The starting design is a nanobody that lies against a helical stretch of the DNA-binding protein HU-alpha from Halomonas. All the structures and binding outcomes that follow come from computation, and none has been measured.

Target sequence: MRKPELASAIAERADLSKDKASQVLNVILDEITGSVAKGQDVSLIGFGSFTVRERAARTGKNPQTGQPLTIPASKTVAFKPGKALKDAVAK

Starting nanobody: QVQLQESGGGLVQAGGSLRLSCVASGRTSSPASTVWFRQAPGKERKFVAAIRYDSTSYAESVKGRFTISRDNAKNTVHLQMNSLKPEDTAVYYCHSRYLYSGLSYWGKGTQVTVSS

Structure prediction before any mutation:
């Protein structure tokens, strides 16, 4: 299922125009993106969470020379599925 | 609806400094971009500075004098204006835009007047 098909499903089930459903979906994506950009998680109880993980700067080795180098701090986003979502994908 | 409010404008002597603030109400998330524009009387609105998730950019006329920054805890974007010149006199507007929806919002503007 791609984003336009999801918007169509929203429109049909929530009795919205396709344009309105698409805009609602895009606003949801904006809110998730803006929250994780601030380093804040988005928790959707009963579904899952978008989380931000940080890795501190650290010293590593150049694999070609063996000399020390700094590996800079980094951030990543992950999705942690909730129980109901995991259960939907039965064994 | 999101509303933007500028503050920190005023009258200042040439060579002085001002710090503008753009505060977003009603939201907890960061927009994809916030841009400062300025408009002198009888002229078109012109780009001053922008901040995006991972970058900043400046109009050539303000580089080295102006600094844009974000305080995510307060949902605030700042424009630090140093070494002000009479040519910087304008109403300063902030504008934010969201990535997926494309929704955008303007503030009402704040007057900056630089006297010689």

Residues are numbered sequentially along each chain, not by an antibody scheme. The binder's CDR3 gathers around target N26, L29 and D30, while its CDR1 meets target E31, G34 and K38. Binder Y53, in CDR2, rests on target T33 and A37, and the framework residues N72 and N75 reach target K38. All substitutions are in the binder.

The first mutant, L99K, alters a CDR3 residue whose backbone hydrogen-bonds to target D30. The substitution leaves predicted binding essentially as it was. Lysine keeps that bond, which needs no particular side chain. Elsewhere, binder S101 gains a backbone bond to target Q23 and binder N75 loses its bond to target K38. The starting design is retained.

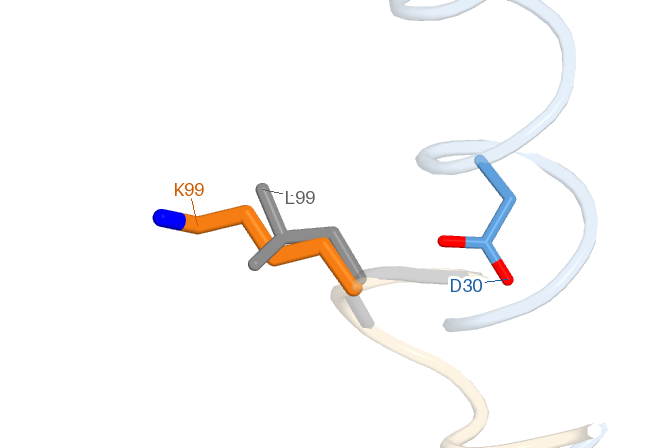
L99K beside target D30, with the old side chain gray, the new one orange and target residues blue. Each close-up shows one of several predicted models, with close polar atoms joined by dashes; the discussion ignores those that don't recur across predictions.

R27M+S101P replaces an arginine that forms a salt bridge with target E31 and a serine that touches target N26 and bonds to target D30 through both backbone and side chain. As a result, much predicted affinity is lost, and no reliable pose emerges. Methionine has no charge and proline has neither a hydroxyl nor a backbone NH, so either could be responsible.

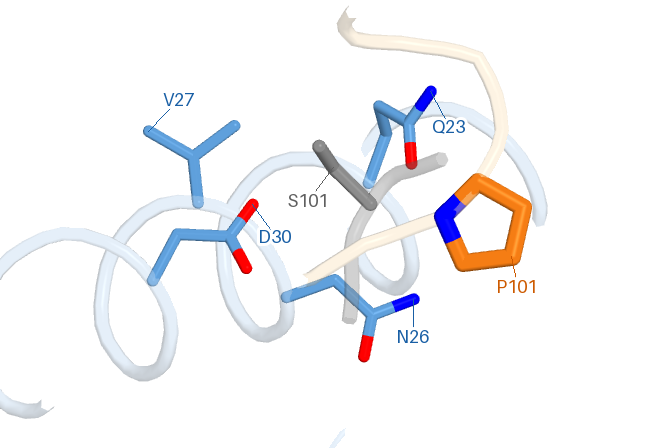
S101P overlaid on the earlier design's pose, near target Q23, N26, V27 and D30.

S101A changes the same serine, the partner of target D30, on its own. With alanine in place, the binder is expected to bind far worse, and it cannot be placed with confidence. Since only a hydroxyl is removed, its hydrogen bond to the target carboxylate is probably central to the interface.

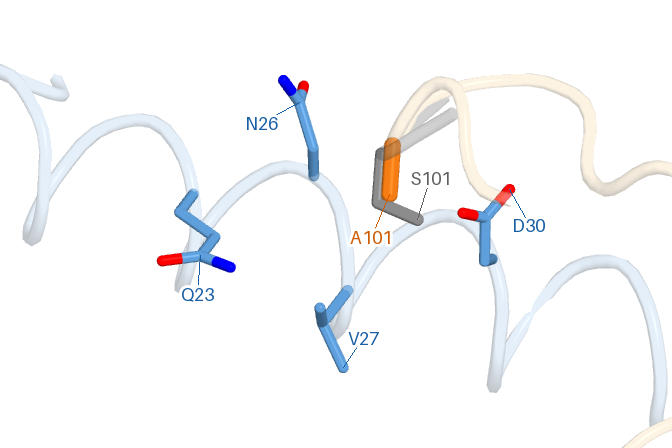
S101A with target Q23, N26, V27 and D30.

S29R alters a CDR1 serine that hydrogen-bonds to target E31 and sits against E31 and G34. The substitution sharply reduces predicted binding. Arginine only grazes target K38, and binder T28 loses its backbone bond to that lysine. The space against the helix seems too tight for a long side chain, even one opposite in charge to E31.

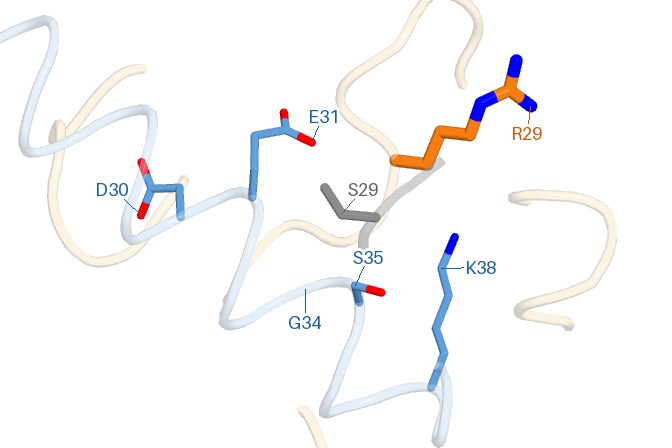
S29R with target E31, G34 and K38.

R27S+S30D replaces the arginine paired with target E31 and a serine that bonds backbone to backbone with target G34 and lies against K38. Predicted affinity is gained, and this mutant becomes the best design so far. Binder S27 hardly reaches E31, so the salt bridge is dispensable here. The binder's new D30 keeps the serine's contacts and may benefit from the positive charge of target K38, although neither substitution can be credited separately.

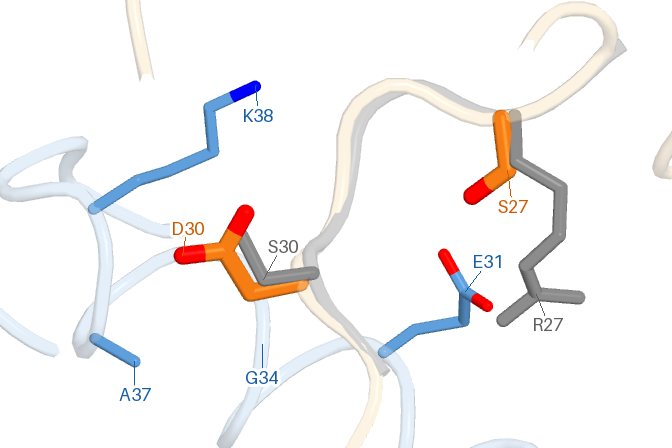
R27S+S30D with target E31, G34, A37 and K38.

Y53R, made on this new background, removes the ring that rests on target T33 and A37. The mutant is predicted to bind less well. Arginine still reaches A37 but not T33, which suggests that a flexible, charged chain covers this small patch less effectively.

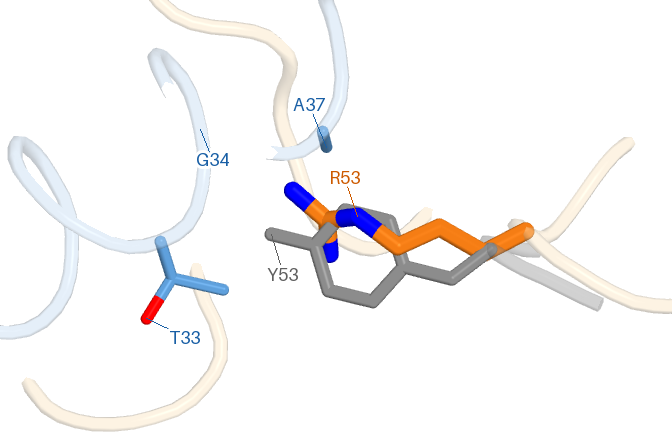
Y53R with target T33, G34 and A37.

Y53L puts an aliphatic side chain in place of the same ring over target T33 and A37. Predicted binding falls steeply. Leucine makes only marginal contact with A37, so reach and breadth appear to matter more here than hydrophobicity alone.

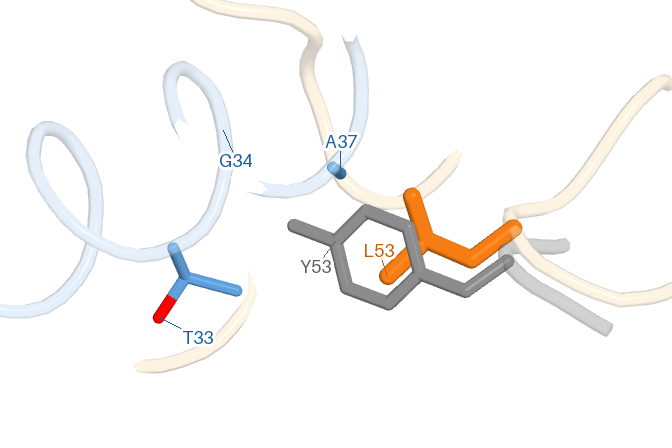
Y53L with target T33, G34 and A37.

T28V+L103I changes a threonine whose backbone bonds to target K38 and a leucine that just brushes target Q23 and V27. Affinity is, by prediction, neither gained nor lost, and the pair is not carried forward. Both contacts persist, as might be expected when side chains of similar size are exchanged at the margins of an interface.

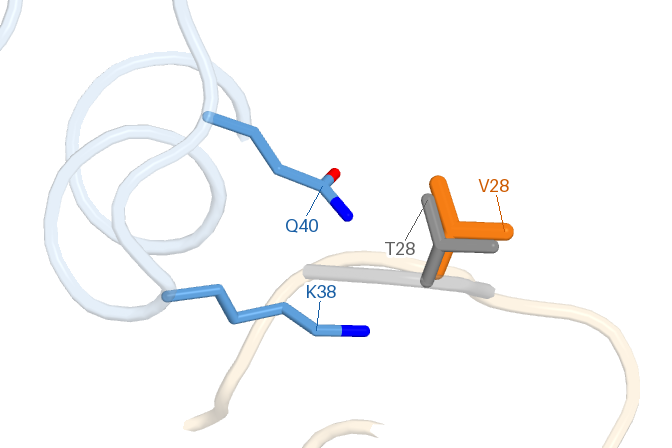
T28V with target K38 and Q40.

L99G+Y100F alters two CDR3 residues that bond to target D30 through their backbones. The tyrosine also bonds in this way to target N26 and lies across N26, L29 and D30. With both substitutions in place, the binder is expected to bind more weakly. All these contacts survive, and binder N72 gains a backbone bond to target K38, so the contacts do not explain the decline. Glycine may loosen the loop, or the tyrosine hydroxyl may be missed.

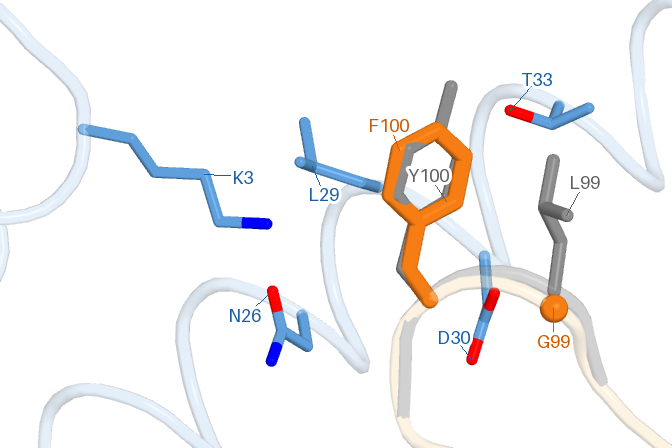
L99G+Y100F with target K3, N26, L29, D30 and T33.

Y100D exchanges the ring lying across target N26, L29 and D30 for a short acid. The substitution greatly reduces predicted binding and leaves no dependable pose. The likely causes are the loss of a broad packing surface and a negative charge brought close to target D30.

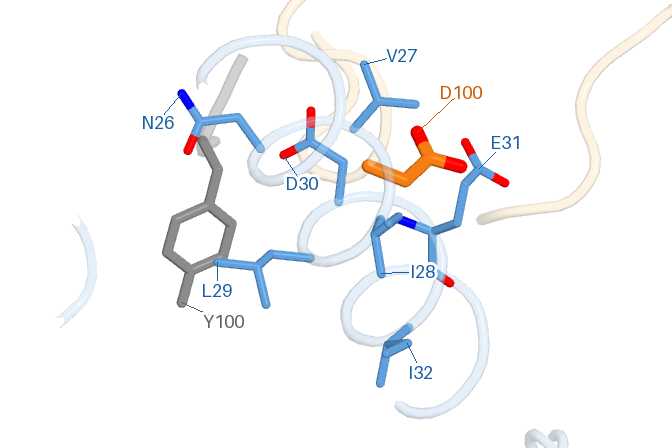
Y100D overlaid on the earlier design's pose, near target N26, L29 and D30.

Y98R+Y100E replaces that same tyrosine together with Y98, which rests against target D30. A large loss of affinity is predicted, and the placement of the binder becomes uncertain. Glutamate plausibly shares the drawbacks of aspartate at position 100, but the pair does not reveal what the arginine contributes.

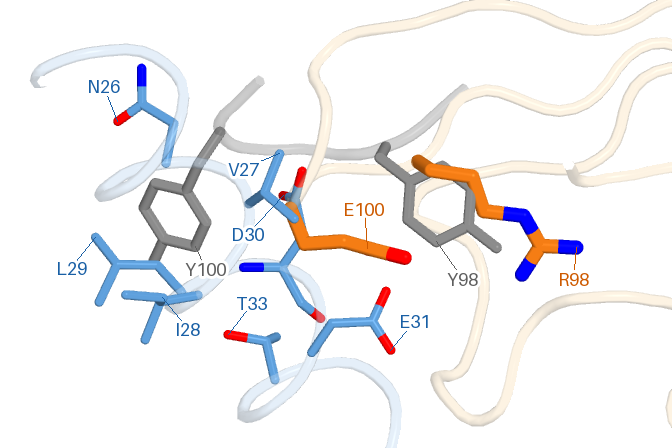
Y98R+Y100E overlaid on the earlier design's pose, near target N26, L29, D30 and E31.

Y100T sets a small, neutral residue where the tyrosine covers target N26, L29 and D30. The mutant is modelled as a far weaker binder, without a well-defined pose. Charge repulsion cannot account for this, which points to the missing ring as the common problem.

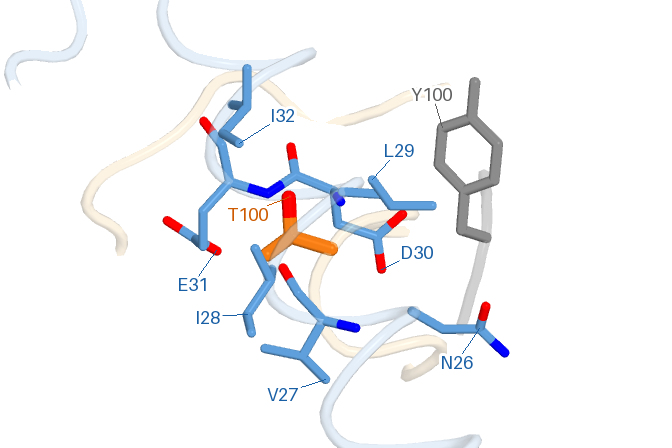
Y100T overlaid on the earlier design's pose, near target N26, L29 and D30.

Y53R+S101N changes the tyrosine on target T33 and A37 and the serine bonded to target D30. Together they cut predicted binding severely, and no convincing complex forms. Y53R alone is less damaging, so asparagine probably adds to the harm, perhaps because its larger amide cannot reproduce the serine's bonding geometry.

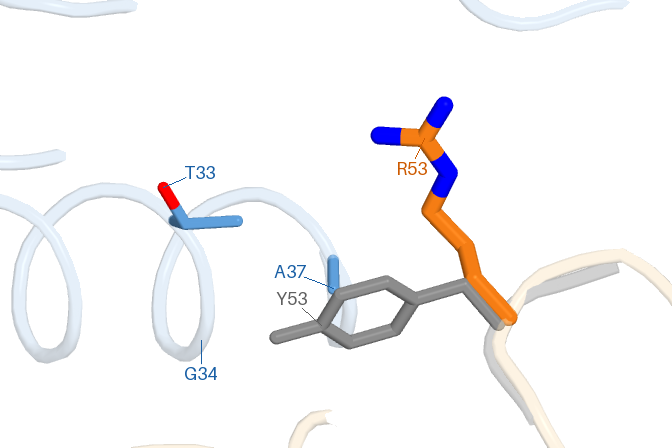
Y53R, from Y53R+S101N, overlaid on the earlier design's pose near target T33, G34 and A37.

S29T+S101D replaces the serines that hydrogen-bond to target E31 and D30, respectively. Much of the computed affinity is lost, along with any trustworthy pose. Threonine may crowd the helix and aspartate may repel target D30, but their effects cannot be separated.

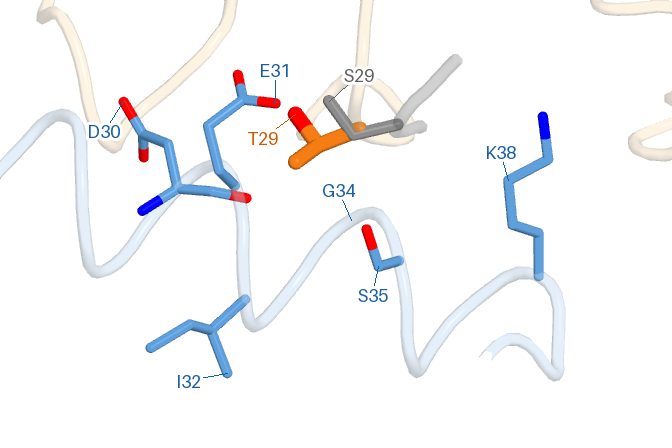
S29T, from S29T+S101D, overlaid on the earlier design's pose near target E31, G34 and K38.

Y98R now changes the tyrosine resting against target D30 by itself. With it in place, the binder is predicted to bind better, and R27S+S30D+Y98R becomes the best design so far. Arginine still lies against target D30. No salt bridge is seen, but a positive charge plausibly suits the acidic surface formed by target D30 and E31. The result also implicates Y100E in the earlier loss with Y98R+Y100E.

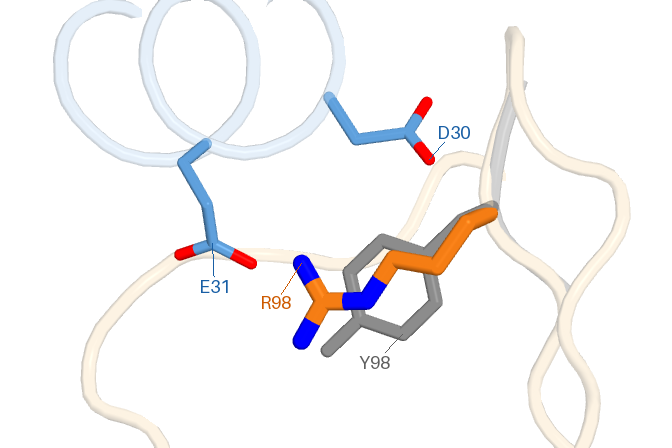
Y98R with target D30 and E31.

S29D, added to that design, replaces the serine that bonds to target E31 and sits against G34. The substitution strongly reduces predicted binding, and the pose is no longer reliable. Aspartate would face E31 with a like charge, and since arginine also fares badly, the site seems to need a small, neutral hydrogen-bond donor.

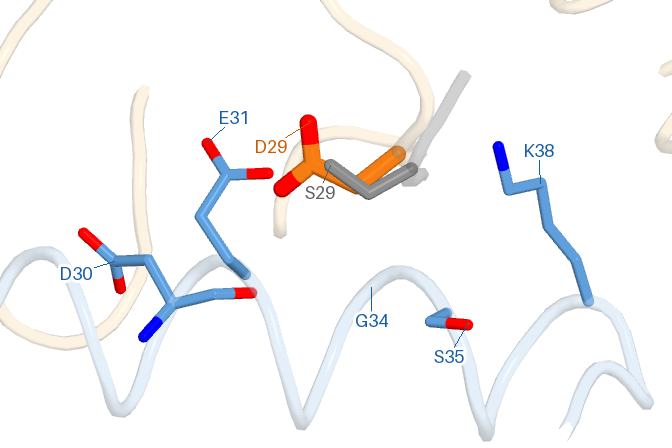
S29D with target E31, G34 and K38.

D30K+L99F changes the binder's aspartate, which lies against target G34 and K38, and the leucine whose backbone bonds to target D30. Predicted affinity drops markedly. Both positions keep their backbone bonds, but binder K30 touches target G34 and A37 and no longer K38. Repulsion between the two lysines is a reasonable explanation, though the bulky phenylalanine may contribute.

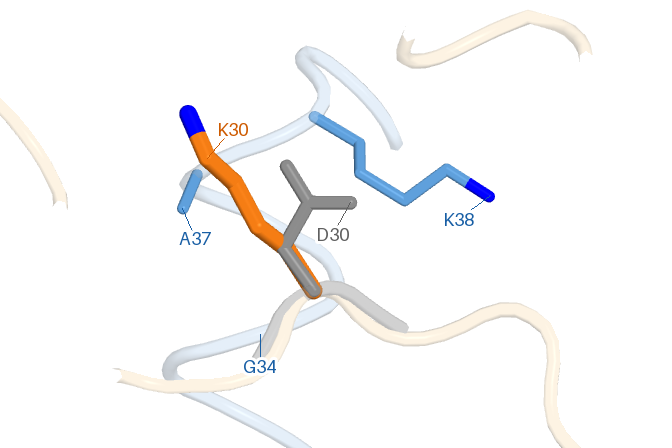
D30K, from D30K+L99F, with target G34, A37 and K38.

Y100S keeps a hydroxyl but removes the ring spanning target N26, L29 and D30. The mutant is expected to bind much more weakly and has no credible pose. As with threonine, a small polar group appears unable to stand in for the aromatic surface.

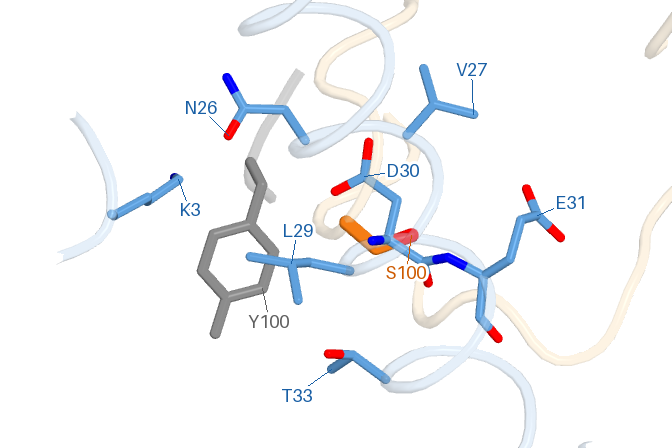
Y100S overlaid on the earlier design's pose, near target N26, L29 and D30.

The best design overall is therefore R27S+S30D+Y98R. It is predicted to bind far better than the starting nanobody, although confidence in its modelled interface is only moderate.

Final sequence: QVQLQESGGGLVQAGGSLRLSCVASGSTSDPASTVWFRQAPGKERKFVAAIRYDSTSYAESVKGRFTISRDNAKNTVHLQMNSLKPEDTAVYYCHSRRLYSGLSYWGKGTQVTVSS

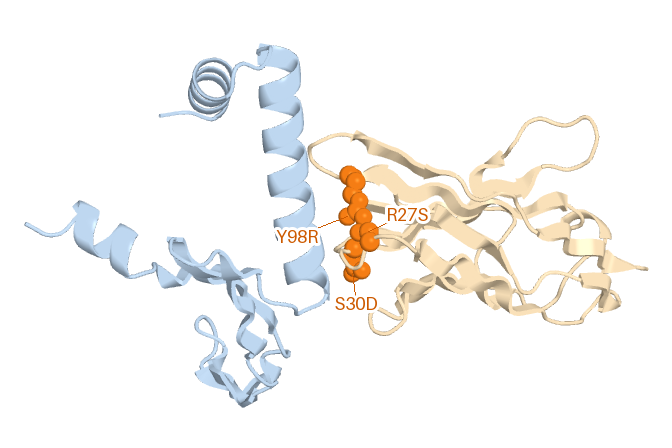
The final complex, with the target pale blue, the binder pale orange and the side chains that differ from the start as orange spheres.

The predictions favor a binder that follows the target helix from N26 to K38 and surrounds target D30 with hydrogen bonds from binder positions 99 to 101. They favor serine at binder positions 29 and 101, facing target E31 and D30, and tyrosine at 53 and 100, covering target T33 and A37 and target N26 and L29, respectively. Charge appears most useful beside these anchors, with arginine at binder 98 near the acidic pair and, less certainly, aspartate at binder 30 near target K38. Binder positions 27, 28, 99 and 103 accept at least some change. The predictions argue against small or acidic residues at 100, leucine or arginine at 53, replacing either anchoring serine, and probably a positive charge next to target K38.